# A nanobody against a DjlA N-terminal domain-containing protein

How can a binder cover aromatic rings while also accommodating the opposite charges scattered among them? That is the problem posed by a helical site on this co-chaperone DjlA N-terminal domain-containing protein from Cyanophyceae. All structures and outcomes here are computed predictions, not measurements.

Target: MSSGKSLQTTKYAEYKYNITAPVDFDVAVKYGGALMAIAGADGDLAEKEFQWYVDEQQLLIVDSQEYIETLRKFDWKNANIEELLSGISYDFPMNFRRVMLYQAIKMSRADGTYQEKEKAAVALVLNH

Starting nanobody: EVQLVESGGGLVQAGGSLRLSCVASGIIFDDTELAWYRQPPGNERDWVATIINDGTFYADSVKGRFTVSRDNAKNTLYLQMNSLEPEDTATYYCWDRDRYIWGQGTLVTVSS

Predicted complex (target, then binder):
């Protein structure tokens, strides 16, 4: 349980995503969980896809270890993407849908199957 | 075939400098997020520096000593390493983050 915990962000996060304030830990978990569910929508989330996201979070977050371990245990196979997305506040990264689409595409490219997952990611983002 | 090839490593005395290069073939770096990582002997691979467009970002352990840059005309990423210390001894890897392609690495050894 990490209620009330914040993740401090880096200058890299500000430069790349215009993130200028700490991010709520629980909201970040919902974001990351939704993204893993989207990337794994075909029933498989490759280690390279997860590792891409891990590498990203290590650059975005000052102390990312607890967040990454929480996501490693996340049950993305049984996650309800719509429910997770409804729990993300409007204060989470400006235009988070564009950022989420970008990250889903980059994750799919990490395992070499990006064309099919790219189409799936676009459809999911546009329908929500 | 897409390849990243690092060069410029070697043996150097503490306080010295080296410039590492990473040349790409089969792709163009233009809008690619690129990074340098290093793996000290017997340890995990650590982030060193990232370049994305005009922005450069560094691990605290190398700030002020290392500079990442690129020359798109030469399709080459660089790492200028100054004031080298024995703790900088590692195999240095070039990484194209957008394409998830690693180079083979170049060994840097900093003595005494």

Numbering is sequential along each chain. Mutations are always in the nanobody, and each variant is built on and compared with the incumbent, the best design so far.

## His32, Lys54, Met55, Asp97

Problem. Put histidine in place of Thr32, lysine in place of Asp54, methionine in place of Gly55 and aspartate in place of Arg97. Arg97, in CDR3, salt-bridges target Glu56 and lies against target Trp52 and Asp55. True or false: this variant is predicted to outperform the incumbent.

Solution. False, it would underperform, with no reliable docking. Aspartate probably faces repulsion from the target's acids.

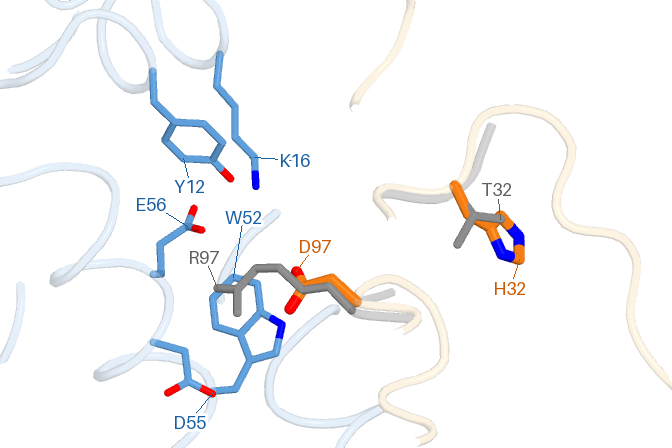
Asp97 and His32, overlaid on the incumbent's pose near target Trp52 and Glu56, with old side chains gray, new ones orange and target residues blue. The close-ups each come from a single predicted structure, whose polar contacts are dashed; the text follows the consensus of the predictions, so the two can differ.

## Met28, Lys54, Met55, Asp97

Problem. Repeat the mutations at 54, 55 and 97, with methionine in place of Ile28, a CDR1 residue without steady contacts. Up, down or flat: predicted binding?

Solution. Down, again without a dependable pose. The shared mutations are the likelier cause.

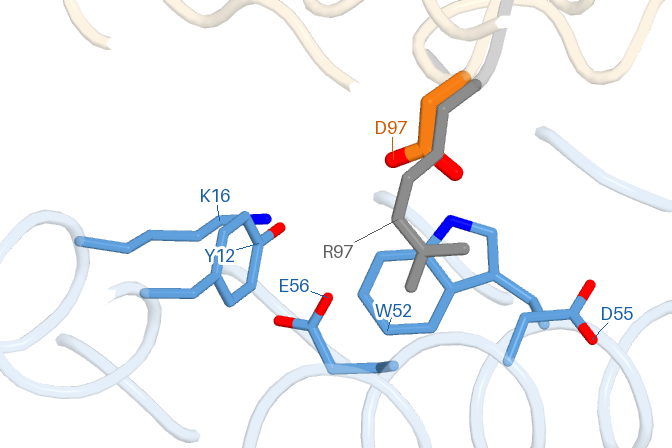
Asp97, overlaid on the incumbent's pose near target Asp55 and Glu56.

## Ser33, Thr53, Ser98

Problem. Put serine in place of Glu33 and Asp98, and threonine in place of Asn53. Glu33 (CDR1) pairs with target Lys16, and Asp98 (CDR3) with target Lys106. Does this make a better predicted binder?

Solution. No, a worse one, with uncertain placement. Neutral serines cannot keep either salt bridge, which may explain it.

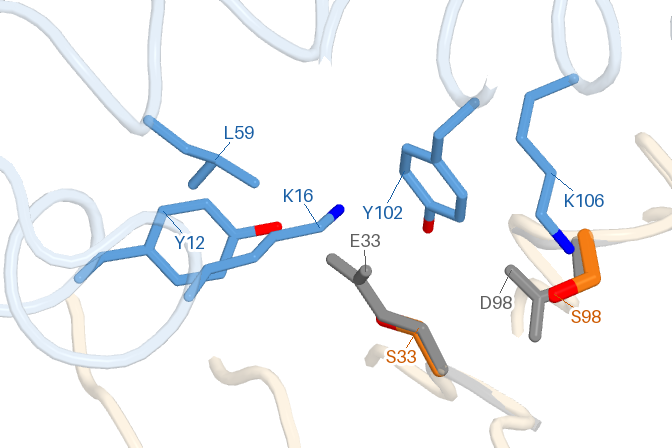
Ser33 and Ser98, overlaid on the incumbent's pose near target Lys16 and Lys106.

## Leu50, Glu52, Trp57, Val97

Problem. Put leucine in place of Thr50, glutamate in place of Ile52, tryptophan in place of Phe57 and valine in place of Arg97. In CDR2, Ile52 and Phe57 both rest against target Tyr15. Classify predicted binding as increased, decreased or unchanged.

Solution. Decreased, and no convincing complex emerges. Plausibly, glutamate disrupts nonpolar packing while valine abandons the salt bridge.

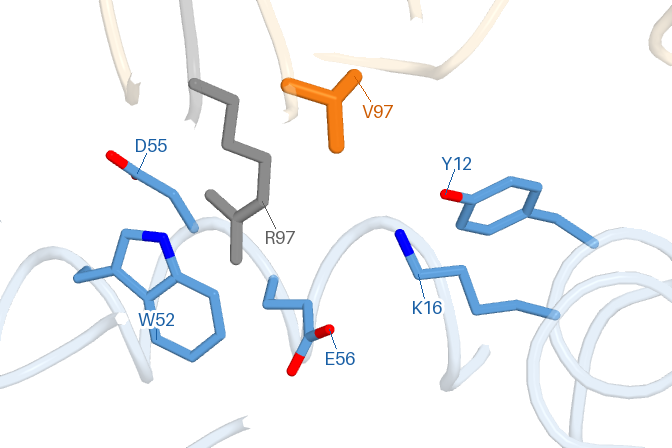
Val97 with target Trp52, Asp55 and Glu56.

## Tyr33, Tyr52, Phe98, Ile100

Problem. Put tyrosine in place of Glu33 and Ile52, phenylalanine in place of Asp98 and isoleucine in place of Tyr100. CDR3's Tyr100 touches target Trp52 and Ala110. Is this likely to hurt the modelled interaction?

Solution. Yes, it likely does, and the pose is unresolved. The added rings apparently cannot compensate for the acids that paired with target lysines.

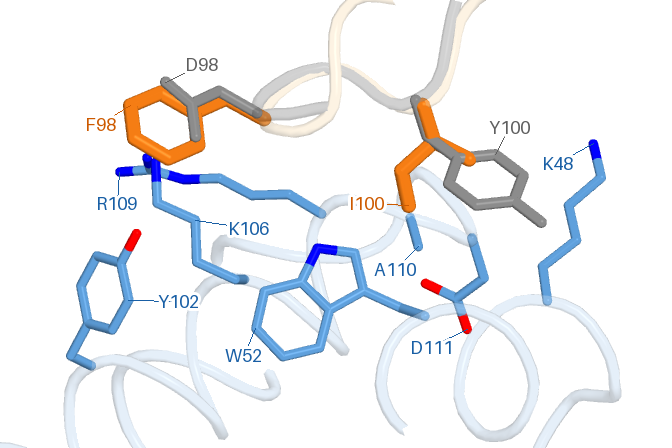
Ile100 and Phe98, overlaid on the incumbent's pose near target Trp52 and Lys106.

## Val50, Pro54, Phe100

Problem. Put valine in place of Thr50, proline in place of Asp54 and phenylalanine in place of Tyr100. Thr50 only grazes target Tyr12 and Leu59, as Asp54 does target Tyr15. Predicted verdict?

Solution. Neutral, so the incumbent stays. Val50 packs more closely, Phe100 keeps tyrosine's contacts, and framework Tyr37 and Arg45 engage target Asp55. However, Ile52 loses its backbone hydrogen bond to target Tyr15, and Arg97 its packing against target Trp52. Gains and losses may cancel.

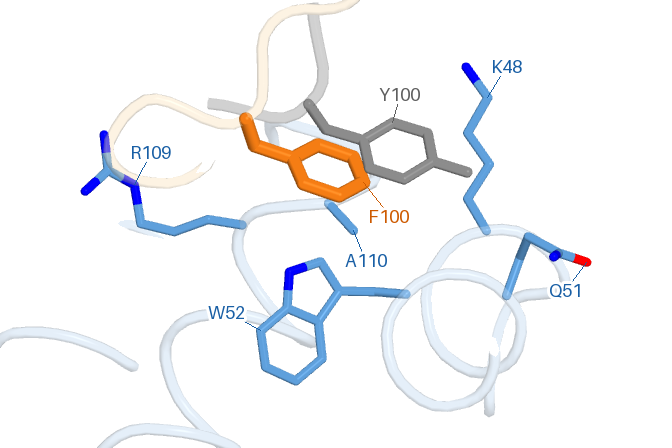
Phe100 with target Trp52 and Ala110.

## Lys50, Asn54, Ser55, Leu100

Problem. Put lysine in place of Thr50, asparagine in place of Asp54, serine in place of Gly55 and leucine in place of Tyr100. Gly55's backbone hydrogen-bonds to target Tyr15. True or false: this variant is predicted to beat the incumbent.

Solution. False, it would fall behind, lacking a settled pose. Lys50 may force a charge between target Tyr12 and Leu59.

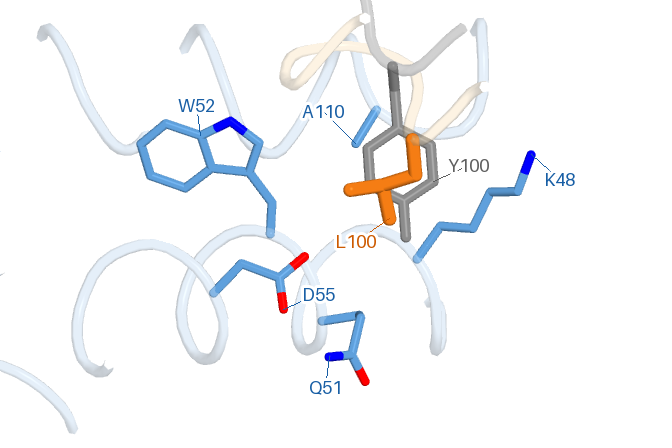
Leu100 with target Trp52 and Ala110.

## Asn33, Tyr53, Trp100

Problem. Put asparagine in place of Glu33, tyrosine in place of Asn53 and tryptophan in place of Tyr100. Glu33 also hydrogen-bonds to target Tyr12, while Asn53 merely brushes target Tyr15. Is predicted binding up, down or flat?

Solution. Down, with no trustworthy docking. Asparagine is shorter than glutamate and uncharged, so it probably serves target Lys16 poorly.

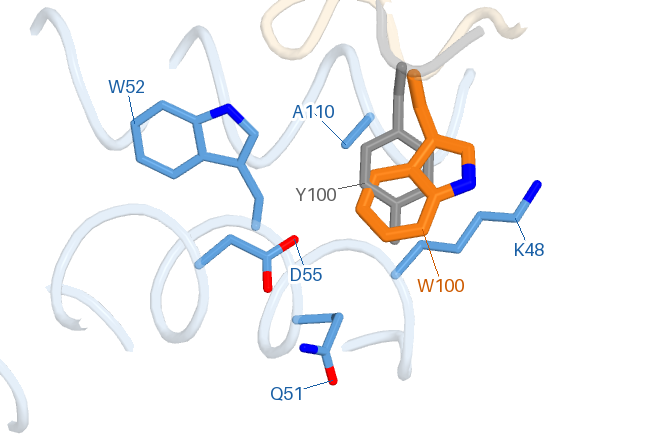
Trp100 with target Lys48, Trp52 and Ala110.

## Trp33, Leu50, Val55, Gln97

Problem. Put tryptophan in place of Glu33, leucine in place of Thr50, valine in place of Gly55 and glutamine in place of Arg97. Positions 33 and 97 pair with target Lys16 and Glu56, respectively. Is this a better binder in the model?

Solution. No, a worse one, and its position is undetermined. Erasing both charges is a likely cause.

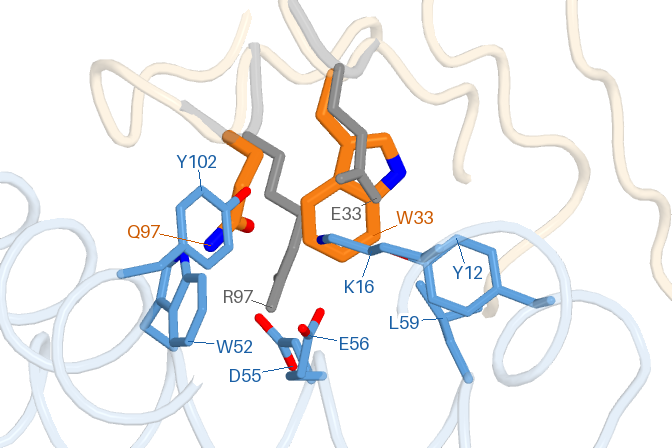
Gln97 and Trp33, overlaid on the incumbent's pose near target Lys16 and Glu56.

## Ser57, Gln97, Arg98

Problem. Put serine in place of Phe57, glutamine in place of Arg97 and arginine in place of Asp98. Phe57 covers target Lys11, Tyr12 and Tyr15. Is expected binding increased, decreased or unchanged?

Solution. Decreased, without a credible pose. Serine offers little surface, and moving the positive charge to 98 probably confronts target Lys106.

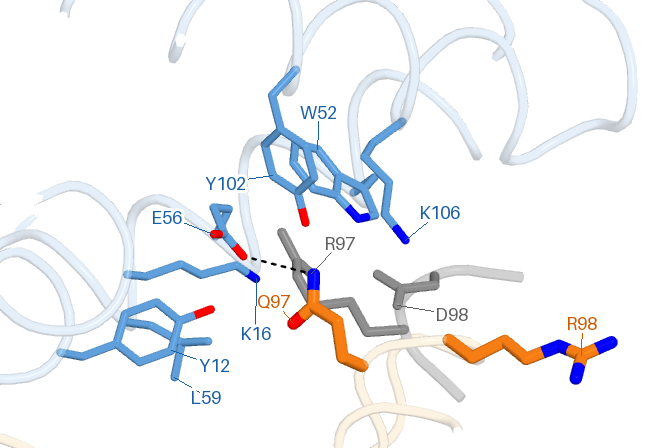
Gln97 and Arg98 with target Glu56 and Lys106.

## Leu52, Lys97, Asn100

Problem. Put leucine in place of Ile52, lysine in place of Arg97 and asparagine in place of Tyr100. Ile52 touches target Tyr15 and Lys16, while Arg97 and Tyr100 both contact target Trp52. Is this likely to harm predicted binding?

Solution. No, it should help greatly, and this variant becomes the incumbent. Leu52 packs against target Tyr12 and Tyr15. Lys97 keeps the salt bridge to target Glu56 and reaches target Leu59, while Asn100 still touches target Trp52.

Framework Tyr37 and Arg45 engage target Asp55, but they also did so in the tied variant, so that alone seems insufficient. Slimmer CDR3 side chains may seat the nanobody better, though no single mutation can be credited.

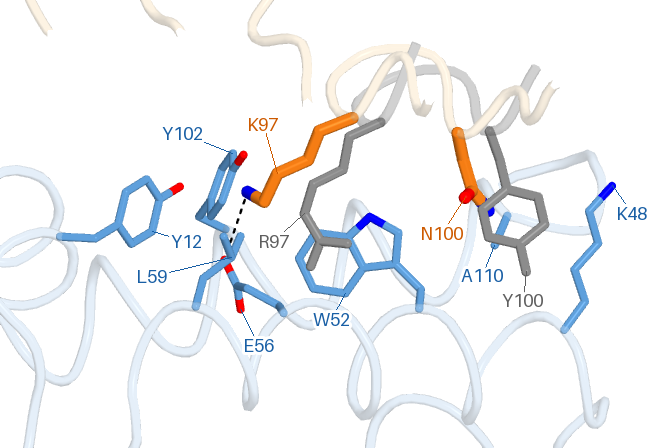
Lys97 and Asn100 with target Trp52, Glu56 and Leu59.

## Phe52, Trp57, Tyr97, Glu100

Problem. Put phenylalanine in place of Leu52, tryptophan in place of Phe57, tyrosine in place of Lys97 and glutamate in place of Asn100. The first two pack against target Tyr12 and Tyr15, and Lys97 pairs with target Glu56. What is the computed verdict?

Solution. Strongly detrimental, with no reliable complex. Larger rings may crowd the target's tyrosines, and Tyr97 cannot form the salt bridge.

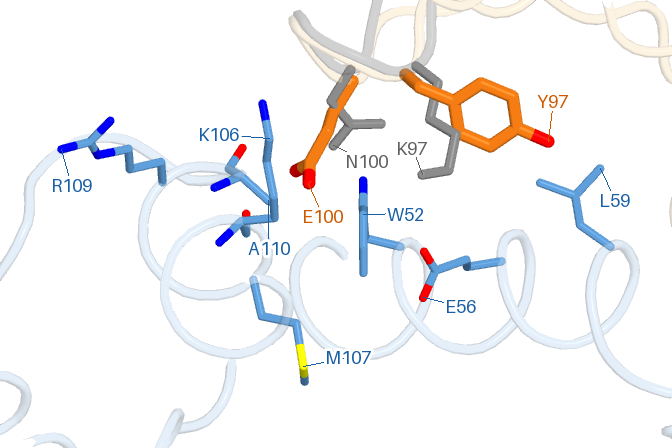
Tyr97 and Glu100, overlaid on the incumbent's pose near target Trp52 and Glu56.

## Asp33, Phe52, Pro54, Tyr57

Problem. Put aspartate in place of Glu33, phenylalanine in place of Leu52, proline in place of Asp54 and tyrosine in place of Phe57. Asp54 now hydrogen-bonds to target Tyr15. True or false: this variant is predicted to surpass the incumbent.

Solution. False, it would do far worse, with docking uncertain. Aspartate keeps the charge but may not reach target Lys16, and proline cannot reproduce Asp54's side-chain hydrogen bonding.

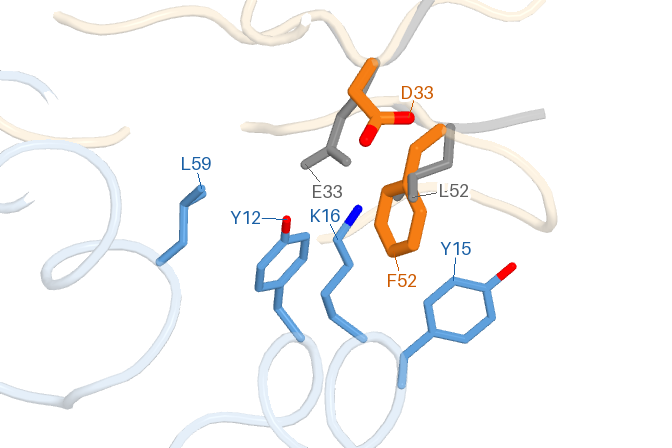
Asp33 and Phe52, overlaid on the incumbent's pose near target Tyr12, Tyr15 and Lys16.

## Gln54, Leu57, Asn98

Problem. Put glutamine in place of Asp54, leucine in place of Phe57 and asparagine in place of Asp98. Asp98's link to target Lys106 is now a backbone hydrogen bond. Up, down or flat for predicted binding?

Solution. Sharply down, with no settled pose. Leucine may lack the flat face needed against the target's tyrosines.

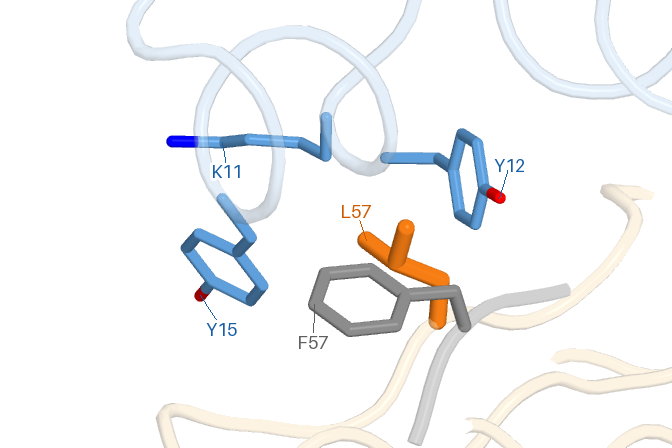
Leu57 with target Lys11, Tyr12 and Tyr15.

## Val50, Tyr52, Phe95

Problem. Put valine in place of Thr50, tyrosine in place of Leu52 and phenylalanine in place of Trp95. CDR3's Trp95 lies against target Trp52 and Asp55. Does this improve the predicted binder?

Solution. No, it is much worse and cannot be placed confidently. Val50 was tolerated earlier, so suspicion falls on added bulk at 52 or lost surface at 95.

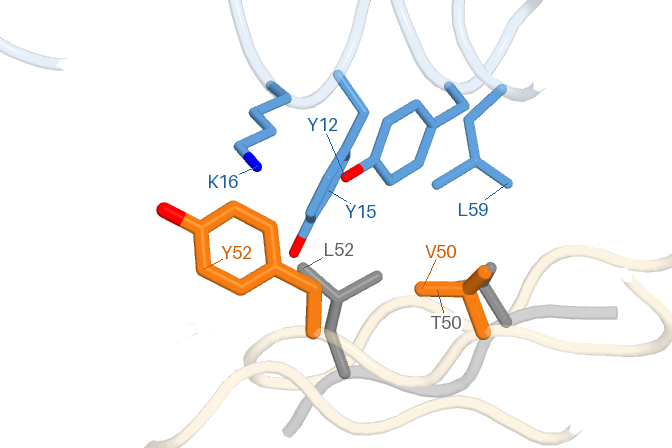
Tyr52 and Val50 with target Tyr12, Tyr15 and Leu59.

## Ser54, Leu57, Tyr98

Problem. Put serine in place of Asp54, leucine in place of Phe57 and tyrosine in place of Asp98. The first two touch target Tyr15, the last target Lys106. Classify the predicted effect on binding.

Solution. Greatly decreased, without a dependable pose. Leu57 is again suspect, but both variants carrying it also remove the same two acids.

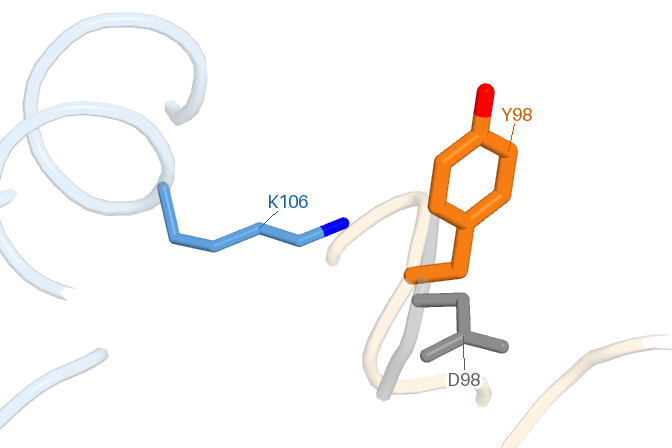
Tyr98, overlaid on the incumbent's pose near target Lys106.

## Ile29, Ser30, Asp53, Lys55

Problem. Put isoleucine in place of Phe29, serine in place of Asp30, aspartate in place of Asn53 and lysine in place of Gly55. None of these positions steadily contacts the target in the incumbent. Is this likely to hurt the modelled interaction?

Solution. No, it should help, and this variant becomes the incumbent. Asp53 hydrogen-bonds to target Tyr15, and both it and Lys55 pack against that residue, although Leu52 loses target Tyr12. Fuller enclosure of the ring is the likely reason, since CDR1's Ile29 and Ser30 make no steady contact.

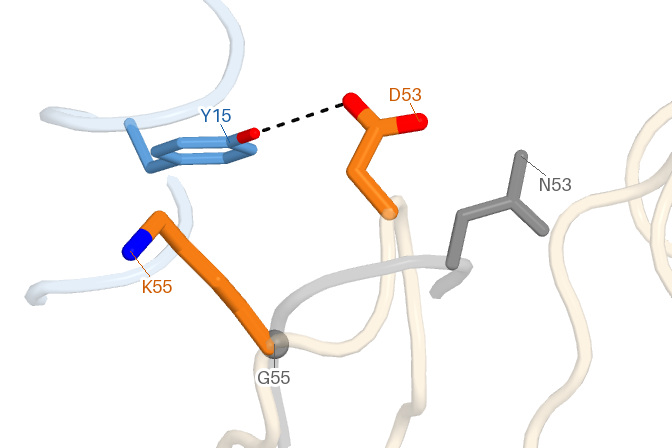
Asp53 and Lys55 with target Tyr15.

## What this target wants from a binder

The best design carries Ile29, Ser30, Leu52, Asp53, Lys55, Lys97 and Asn100. It is predicted to bind far better than the start, with moderate confidence in its interface.

Final nanobody: EVQLVESGGGLVQAGGSLRLSCVASGIIISDTELAWYRQPPGNERDWVATILDDKTFYADSVKGRFTVSRDNAKNTLYLQMNSLEPEDTATYYCWDKDRNIWGQGTLVTVSS

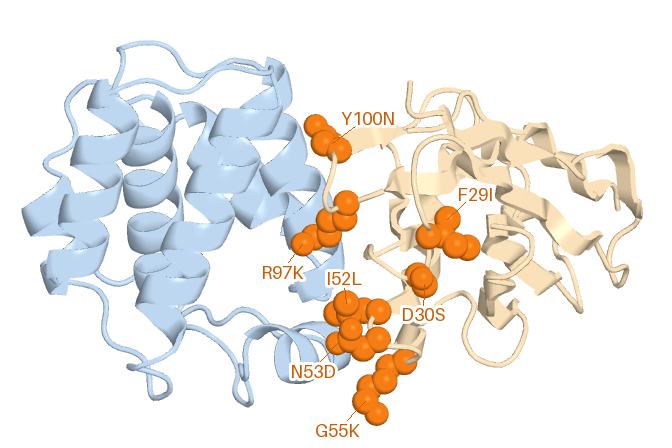
The final complex, with the target pale blue, the nanobody pale orange and side chains that differ from the start as orange spheres.

Because mutations came in groups, preferences at single positions are inferences. Around target Tyr12 and Tyr15, the predictions favor phenylalanine at 57, a medium aliphatic residue at 52 and a small one at 50, with Asp53 and Lys55 enclosing Tyr15.

They also favor matched charges: Glu33 for target Lys16, a positive residue at 97 for target Glu56, and Asp98 near target Lys106. Trp95 and a compact Asn100 meet target Trp52, while framework Tyr37, Arg45 and Trp47 cover target Asp55, Gln58 and Leu59.

The predictions argue against removing the positive charge at 97, placing an aromatic ring at 52, or replacing Glu33, Phe57 or Asp98, since every variant that did so fared worse.